Scientist: The target is a YCII-related domain-containing protein from Actinomycetes.

Target sequence: MRCTLLLYYPEPAPGELTEEQLAEGMRAFDAYATSLEEAGVLRGLEVLHDTHATTSVSGSPGDLRIQEGPFADGEERLGGIVTVEVADLDEAVAWAGRAPAVEWGRIEIRPVATRFVDSQWLGDAPGG

Starting nanobody, numbered sequentially: EVQLVESGGGLVQPGGSLRLSCTASGMISSNDIMGWYRQAPGNQRELAATIINESVTRYADSVKGRFTISRDKNTVYLQMNSLKPEDTAVYYCHLSVPMFALMSLHYWGQGTQVTVSS

This is the structural model for those sequences.
């Protein structure tokens, strides 16, 4: 079972966190990534830039709305993507529960329906 | 440790131009965010412009079309044209190093004064 974990966190203001807090968070995230890799479940992990670097695009061809920043201006922002291959949802939940800062952020566990790899769709297509 | 060394501030008449530069001493990645913030007396520090690598730029609405940010590796430039009295501020070079999950380490220059006055 392949799942994508979408890591949502409150984005701190510049300077809100101390260098020590940032270093501690880095060590915790590194330990988490290493544990996923050692367990053989890690398939991908990407840390995203601050939302200042986000561009939002909507509308239709010939009339695009292009906006600096995220379109969903909620309290929690997408900060990372972790893809895992696990036996079932219970295992995915267990791994999500071990992620750093889950106490003040949230993780959305999205089962992967299909993938496009080397010009081919992998797995079952919806509807058949 | 990274240090930011700024130059190029000064006094200029309205409608004039200045070019700020800032060099980061130390190792930085092209994926780190460099930019310029400004702070007028009595105000909060506000964003003027940022750049990632040499091509992804963002500008505050108040400076769009008048300011141009550019970057060559460890050095960032701010070309300021059509300067107005409201552009008077201390301009700070800024480096943001992404650490994890929207968490970044921030470095600031000492600031350079830009004064637009007749």

All structures and binding outcomes here are computed predictions, not laboratory measurements.

In the first round, does M to F at position 99 of the binder weaken or strengthen binding?

Colleague: It weakens predicted binding, so we keep the starting design as the parent sequence. M99, in the binder's CDR3 loop, rests against target M26. A rigid ring may fit there less easily than flexible methionine, though the variant can't be placed reliably.

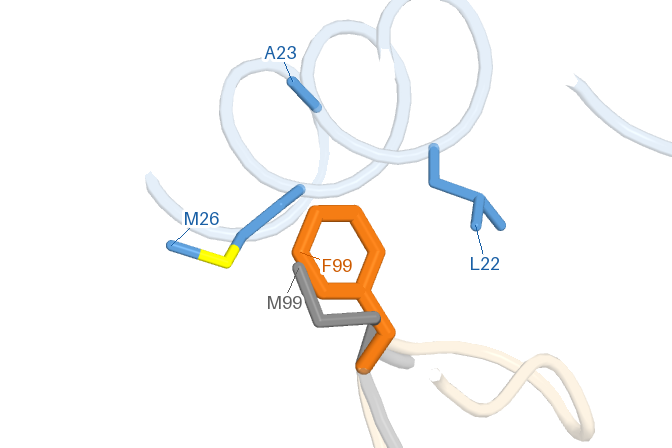
M to F at position 99, with the old side chain gray, the new one orange, and target L22, A23 and M26 blue. These views use one predicted model apiece and draw its polar contacts as dashes; the discussion ignores those that don't recur across predictions.

Scientist: What should we expect from P to L at position 98 with A to P at position 101?

Colleague: Binding is likely impaired relative to the parent sequence. Binder P98 contacts target H49, and binder A101 meets target Y9. Moving a proline could reshape CDR3, but the new arrangement is uncertain, and this round can't separate the mutations.

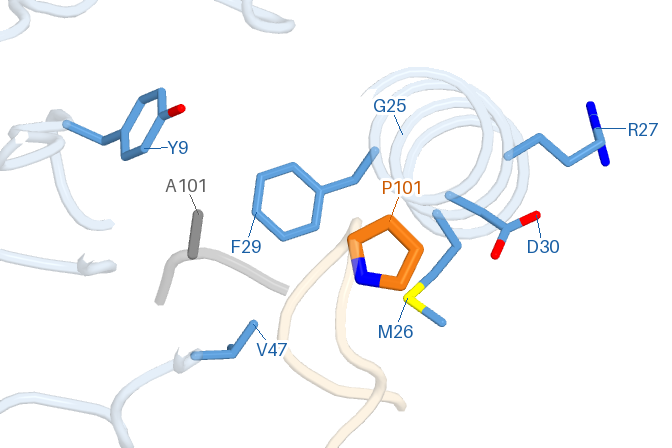
A to P at position 101, overlaid on the parent pose near target Y9, F29 and V47.

Scientist: How do you rate Y to W at position 59 with M to L at position 103 for affinity?

Colleague: Negative, the prediction suggests. In CDR2, Y59 only grazes target E68, whereas M103 in CDR3 nestles against target P12, L17 and W104. Branched leucine might suit that hydrophobic patch less well, but with no dependable structure, either mutation could be responsible.

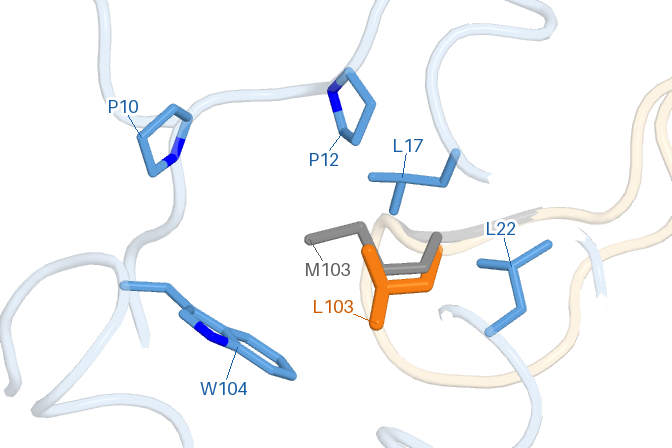
M to L at position 103, beside target P12, L17 and W104.

Scientist: Which binds more strongly, the parent sequence or a variant with S to T at position 104 and L to G at position 105?

Colleague: The parent sequence, as modelled. Its S104 hydrogen-bonds to target D50, and its L105 lies against target E19 and L22. Threonine keeps a hydroxyl, while glycine removes a side chain and loosens the backbone. Lost packing is plausible, but the pose is unresolved and neither mutation is isolated.

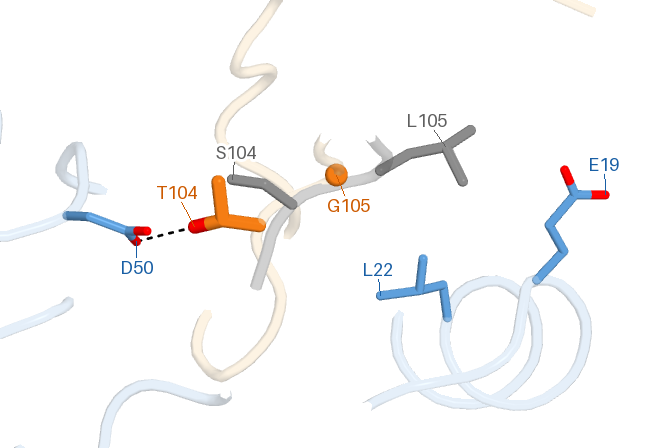
S to T at position 104 and L to G at position 105, with target E19, L22 and D50.

Scientist: Is L to K at position 102 bad news for binding?

Colleague: Yes, predicted binding suffers. Binder L102 sits among target E11, D50, R77, L78 and G79. Despite the nearby acids, the lysine variant has no convincing placement. With the loop as it stands, partly burying a charge may cost too much.

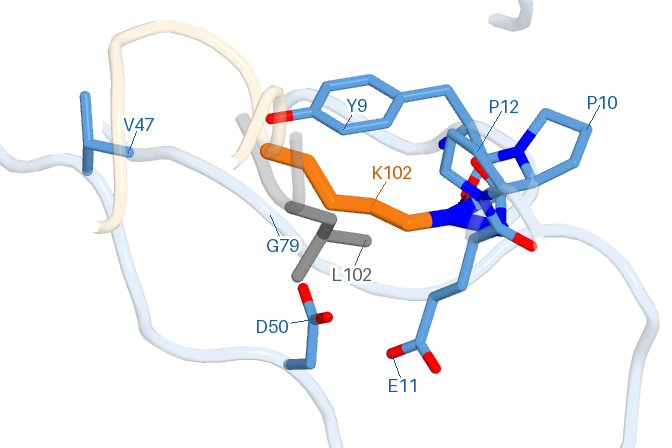
L to K at position 102, near target Y9, E11, D50 and G79.

Scientist: Up, down or flat after I to F at position 33?

Colleague: Flat in the prediction, so the parent sequence stays. I33, in CDR1, just brushes target H49, so there may be little to lose. Where the larger ring would sit is unclear.

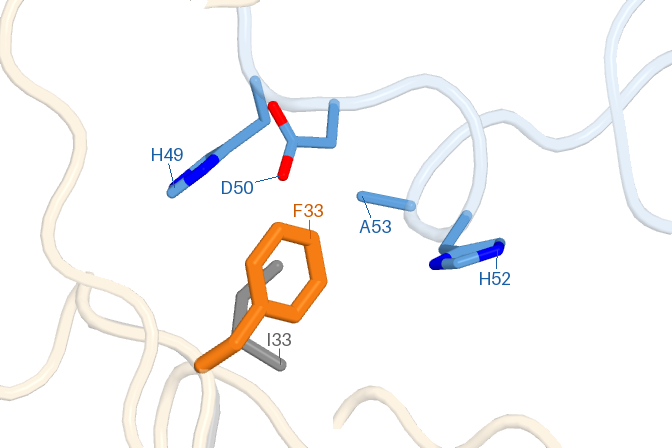
I to F at position 33, with target H49, D50, H52 and A53.

Scientist: Does A to Y at position 101 strengthen or weaken binding?

Colleague: It's predicted to weaken it. The binder's small alanine tucks against target Y9. Tyrosine may be too bulky for that space, although there's no trustworthy pose to confirm crowding.

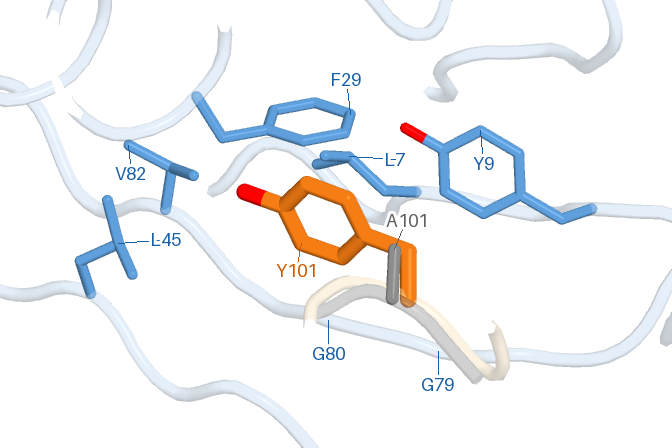
A to Y at position 101, among target L7, Y9 and F29.

Scientist: What's the expected outcome of L to G at position 102?

Colleague: Likely poorer binding than the parent sequence. Glycine removes the side chain that reaches target E11, D50 and R77 through G79. The variant's placement is uncertain, but lost contact and a floppier loop could both contribute.

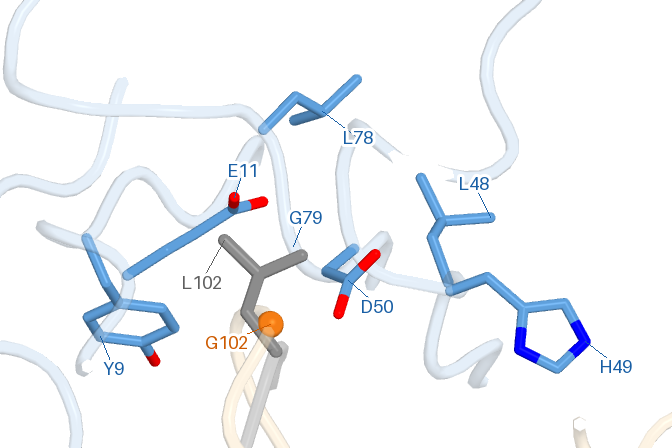
L to G at position 102, near target E11, D50, L78 and G79.

Scientist: Is R to H at position 58 positive, negative or null for affinity?

Colleague: Most likely negative, by the prediction. R58, in CDR2, lies against target H52 and E68 and hydrogen-bonds to target T55 and the backbone of A53 and T54. Histidine is probably too short to reproduce that network, though its own contacts can't be assigned.

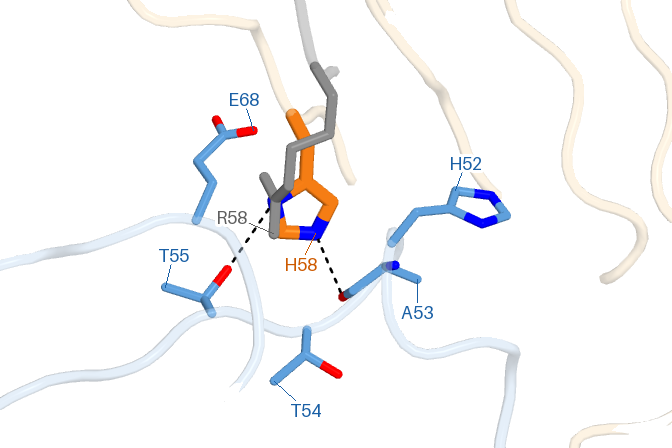
R to H at position 58, with target H52, A53, T54, T55 and E68.

Scientist: How does L to V at position 102 rank against the parent sequence?

Colleague: The parent sequence is computed to bind more strongly. Valine is hydrophobic too, but shorter and branched near the backbone. Its pose is unsettled, so I can only infer that it lacks leucine's reach toward target E11, D50 and G79.

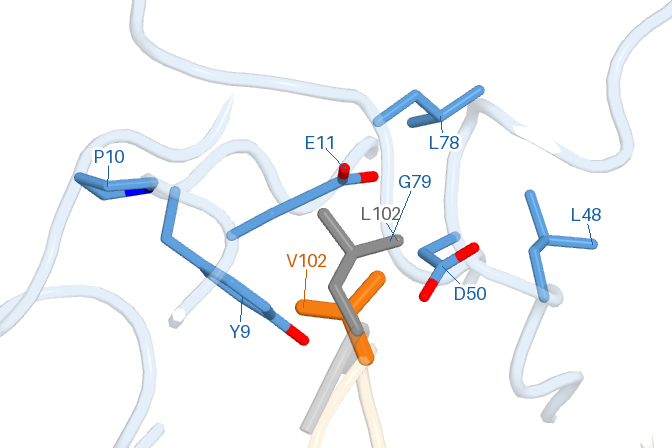
L to V at position 102, beside target E11, D50, L78 and G79.

Scientist: Does L to M at position 102 hurt?

Colleague: No, it's predicted to be neutral, and leucine stays. Methionine keeps leucine's contacts and adds target Y9. A long, flexible side chain seems acceptable here, but the extra contact brings no clear gain.

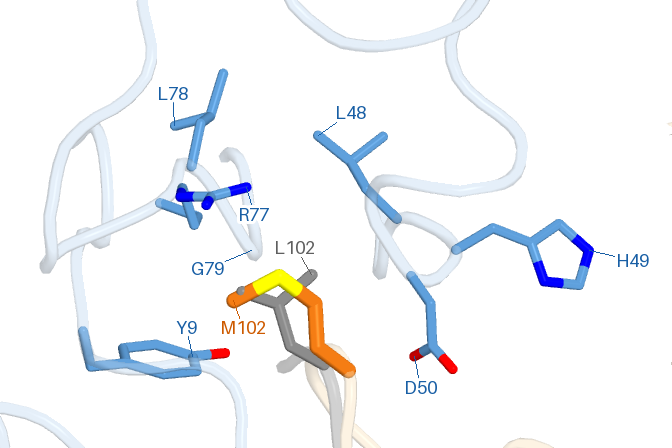
L to M at position 102, with target Y9, D50, R77, L78 and G79.

Scientist: Which way does binding go with I to L at position 52 and A to P at position 101?

Colleague: Up, in the prediction, and both enter the parent sequence. In CDR2, I52 only skims target H49 and A53, while L52 settles against H49. Binder P101 keeps alanine's contact with target Y9 and adds F29, V47 and G79. Its compact ring may fill that hydrophobic space and stiffen the loop. Still, neither mutation earns the credit alone, and this proline also appears in the weaker pair with L98.

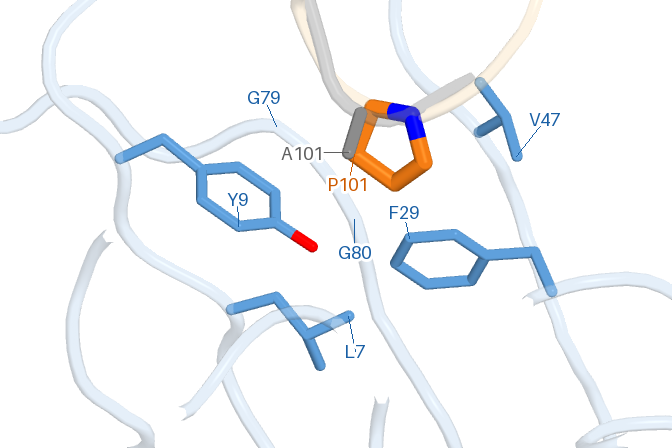
A to P at position 101, among target Y9, F29, V47 and G79.

Scientist: Does T to R at position 57 weaken or strengthen binding?

Colleague: Neither; modelled binding is steady, so we keep threonine. Both side chains make only glancing contact with target E68, so the added charge apparently finds no firm partner. Binder V56 gains contact with target A53, without evident benefit.

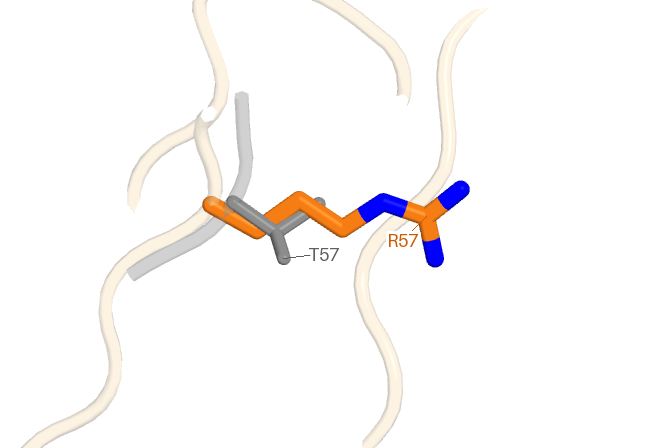
T to R at position 57, with no target residue close enough to draw.

Scientist: What do you expect from R to K at position 58?

Colleague: Binding is likely to be severely impaired. In this parent sequence, R58 hydrogen-bonds to target T55 and the backbone of H52, A53 and T54. Lysine preserves the charge, yet the variant can't be positioned with confidence. Together with histidine's result, that suggests arginine's broad, flat group of hydrogen-bond donors is what matters.

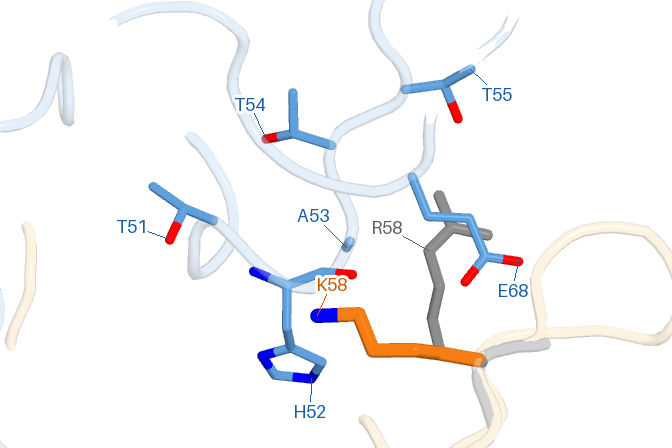
R to K at position 58, overlaid on the parent pose near target H52 through T55 and E68.

Scientist: How does L to K at position 102 rate for affinity on the current parent sequence?

Colleague: Strongly positive, the prediction says, and we carry it forward. Here L102 contacts target Y9, E11 and G79. K102 instead lies against target Y9, P12 and W104, with a backbone hydrogen bond to Y9. Binder F100 also gains target D30, and binder M103 and L105 both gain target M26.

No salt bridge appears for the lysine, so its long carbon chain and a resettled loop may explain the gain. The same mutation is unfavorable before L52 and P101 arrive, so its value evidently depends on one or both of them.

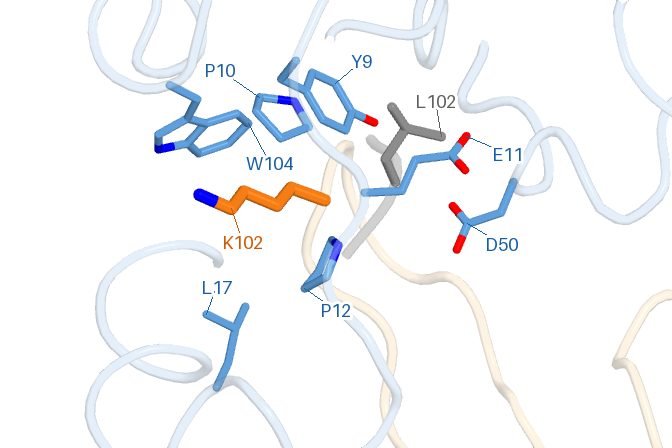
L to K at position 102, with target Y9, E11, P12 and W104.

Scientist: Which is stronger, the parent sequence or S to N at position 104?

Colleague: The variant is predicted to be stronger and becomes the parent sequence. By now binder S104 has lost its hydrogen bond to target D50 and merely brushes target L22. Asparagine restores a bond to D50, perhaps because its amide reaches farther.

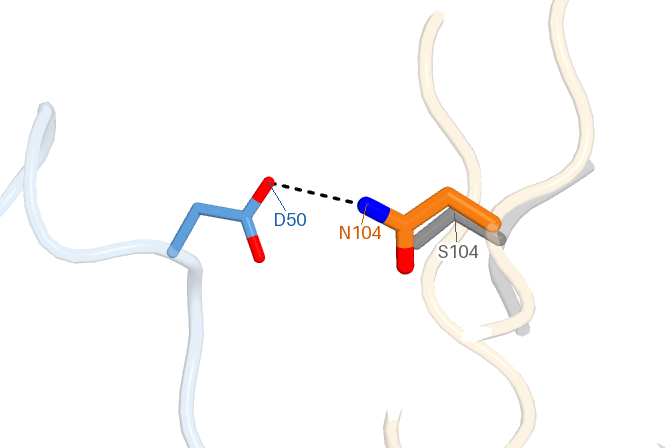
S to N at position 104, beside target D50.

Scientist: Is F to W at position 100 with P to F at position 101 bad news?

Colleague: Yes, computed binding suffers badly, so neither is kept. Binder F100 spans target M26, F29 and D30, while W100 retains only F29. Binder F101 keeps target Y9 and F29 and adds L7, but loses V47 and W104. A new salt bridge from binder R58 to target E68 doesn't compensate. The larger rings may unseat the loop, though I can't divide the blame.

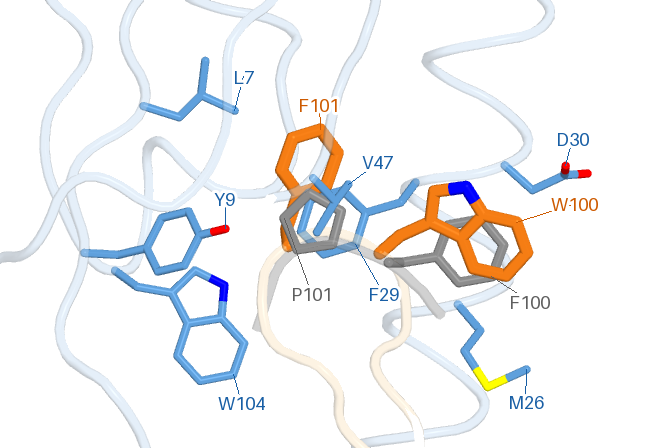
F to W at position 100 and P to F at position 101, among target Y9, M26, F29, V47 and W104.

Scientist: Up, down or flat after P to L at position 98?

Colleague: Sharply down, as predicted binding goes, so proline stays. Leucine keeps the contact with target H49 and adds V47. Elsewhere, though, binder T50 loses its packing against target H52, binder M103 loses target L17, and binder N104 loses its hydrogen bond to target D50. Proline may hold a loop shape those contacts depend on, which could also explain the earlier pair containing L98.

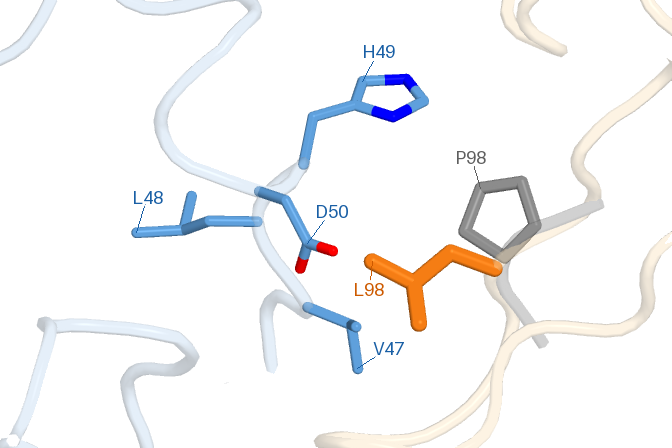
P to L at position 98, near target V47, L48, H49 and D50.

Scientist: Which design is best overall?

Colleague: The one with I to L at position 52, A to P at position 101, L to K at position 102 and S to N at position 104. It's predicted to bind far better than the start, with moderate confidence in the modelled interface.

Final sequence: EVQLVESGGGLVQPGGSLRLSCTASGMISSNDIMGWYRQAPGNQRELAATILNESVTRYADSVKGRFTISRDKNTVYLQMNSLKPEDTAVYYCHLSVPMFPKMNLHYWGQGTQVTVSS

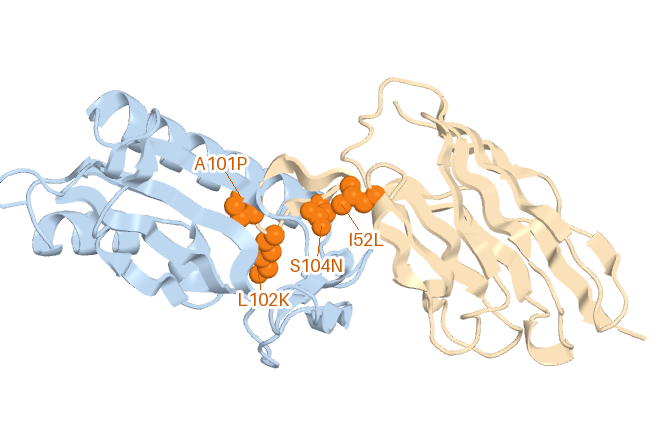
The final complex, with the target pale blue, the binder pale orange, and side chains that differ from the start as orange spheres.

Scientist: So what does this target want from a binder?

Colleague: The predictions favor a CDR3 shaped to a largely hydrophobic surface. That means proline at 98 beside target H49, phenylalanine at 100 against target M26 and F29, and compact proline at 101 against target Y9 and V47. With binder L52 and P101 present, they favor a long lysine at 102 along target Y9, P12 and W104. Flexible M103 covers target L17, L22 and M26, and the amide of binder N104 reaches target D50.

In CDR2, they favor arginine at 58 for hydrogen bonds along target H52 to T55, with binder T50 meeting target H52 and binder L52 meeting target H49.

They argue against replacing binder R58 or P98, shortening the side chain at 102, or putting aromatic rings at 99 or 101. A preserved charge or an added local contact isn't enough if the rest of the interface no longer fits.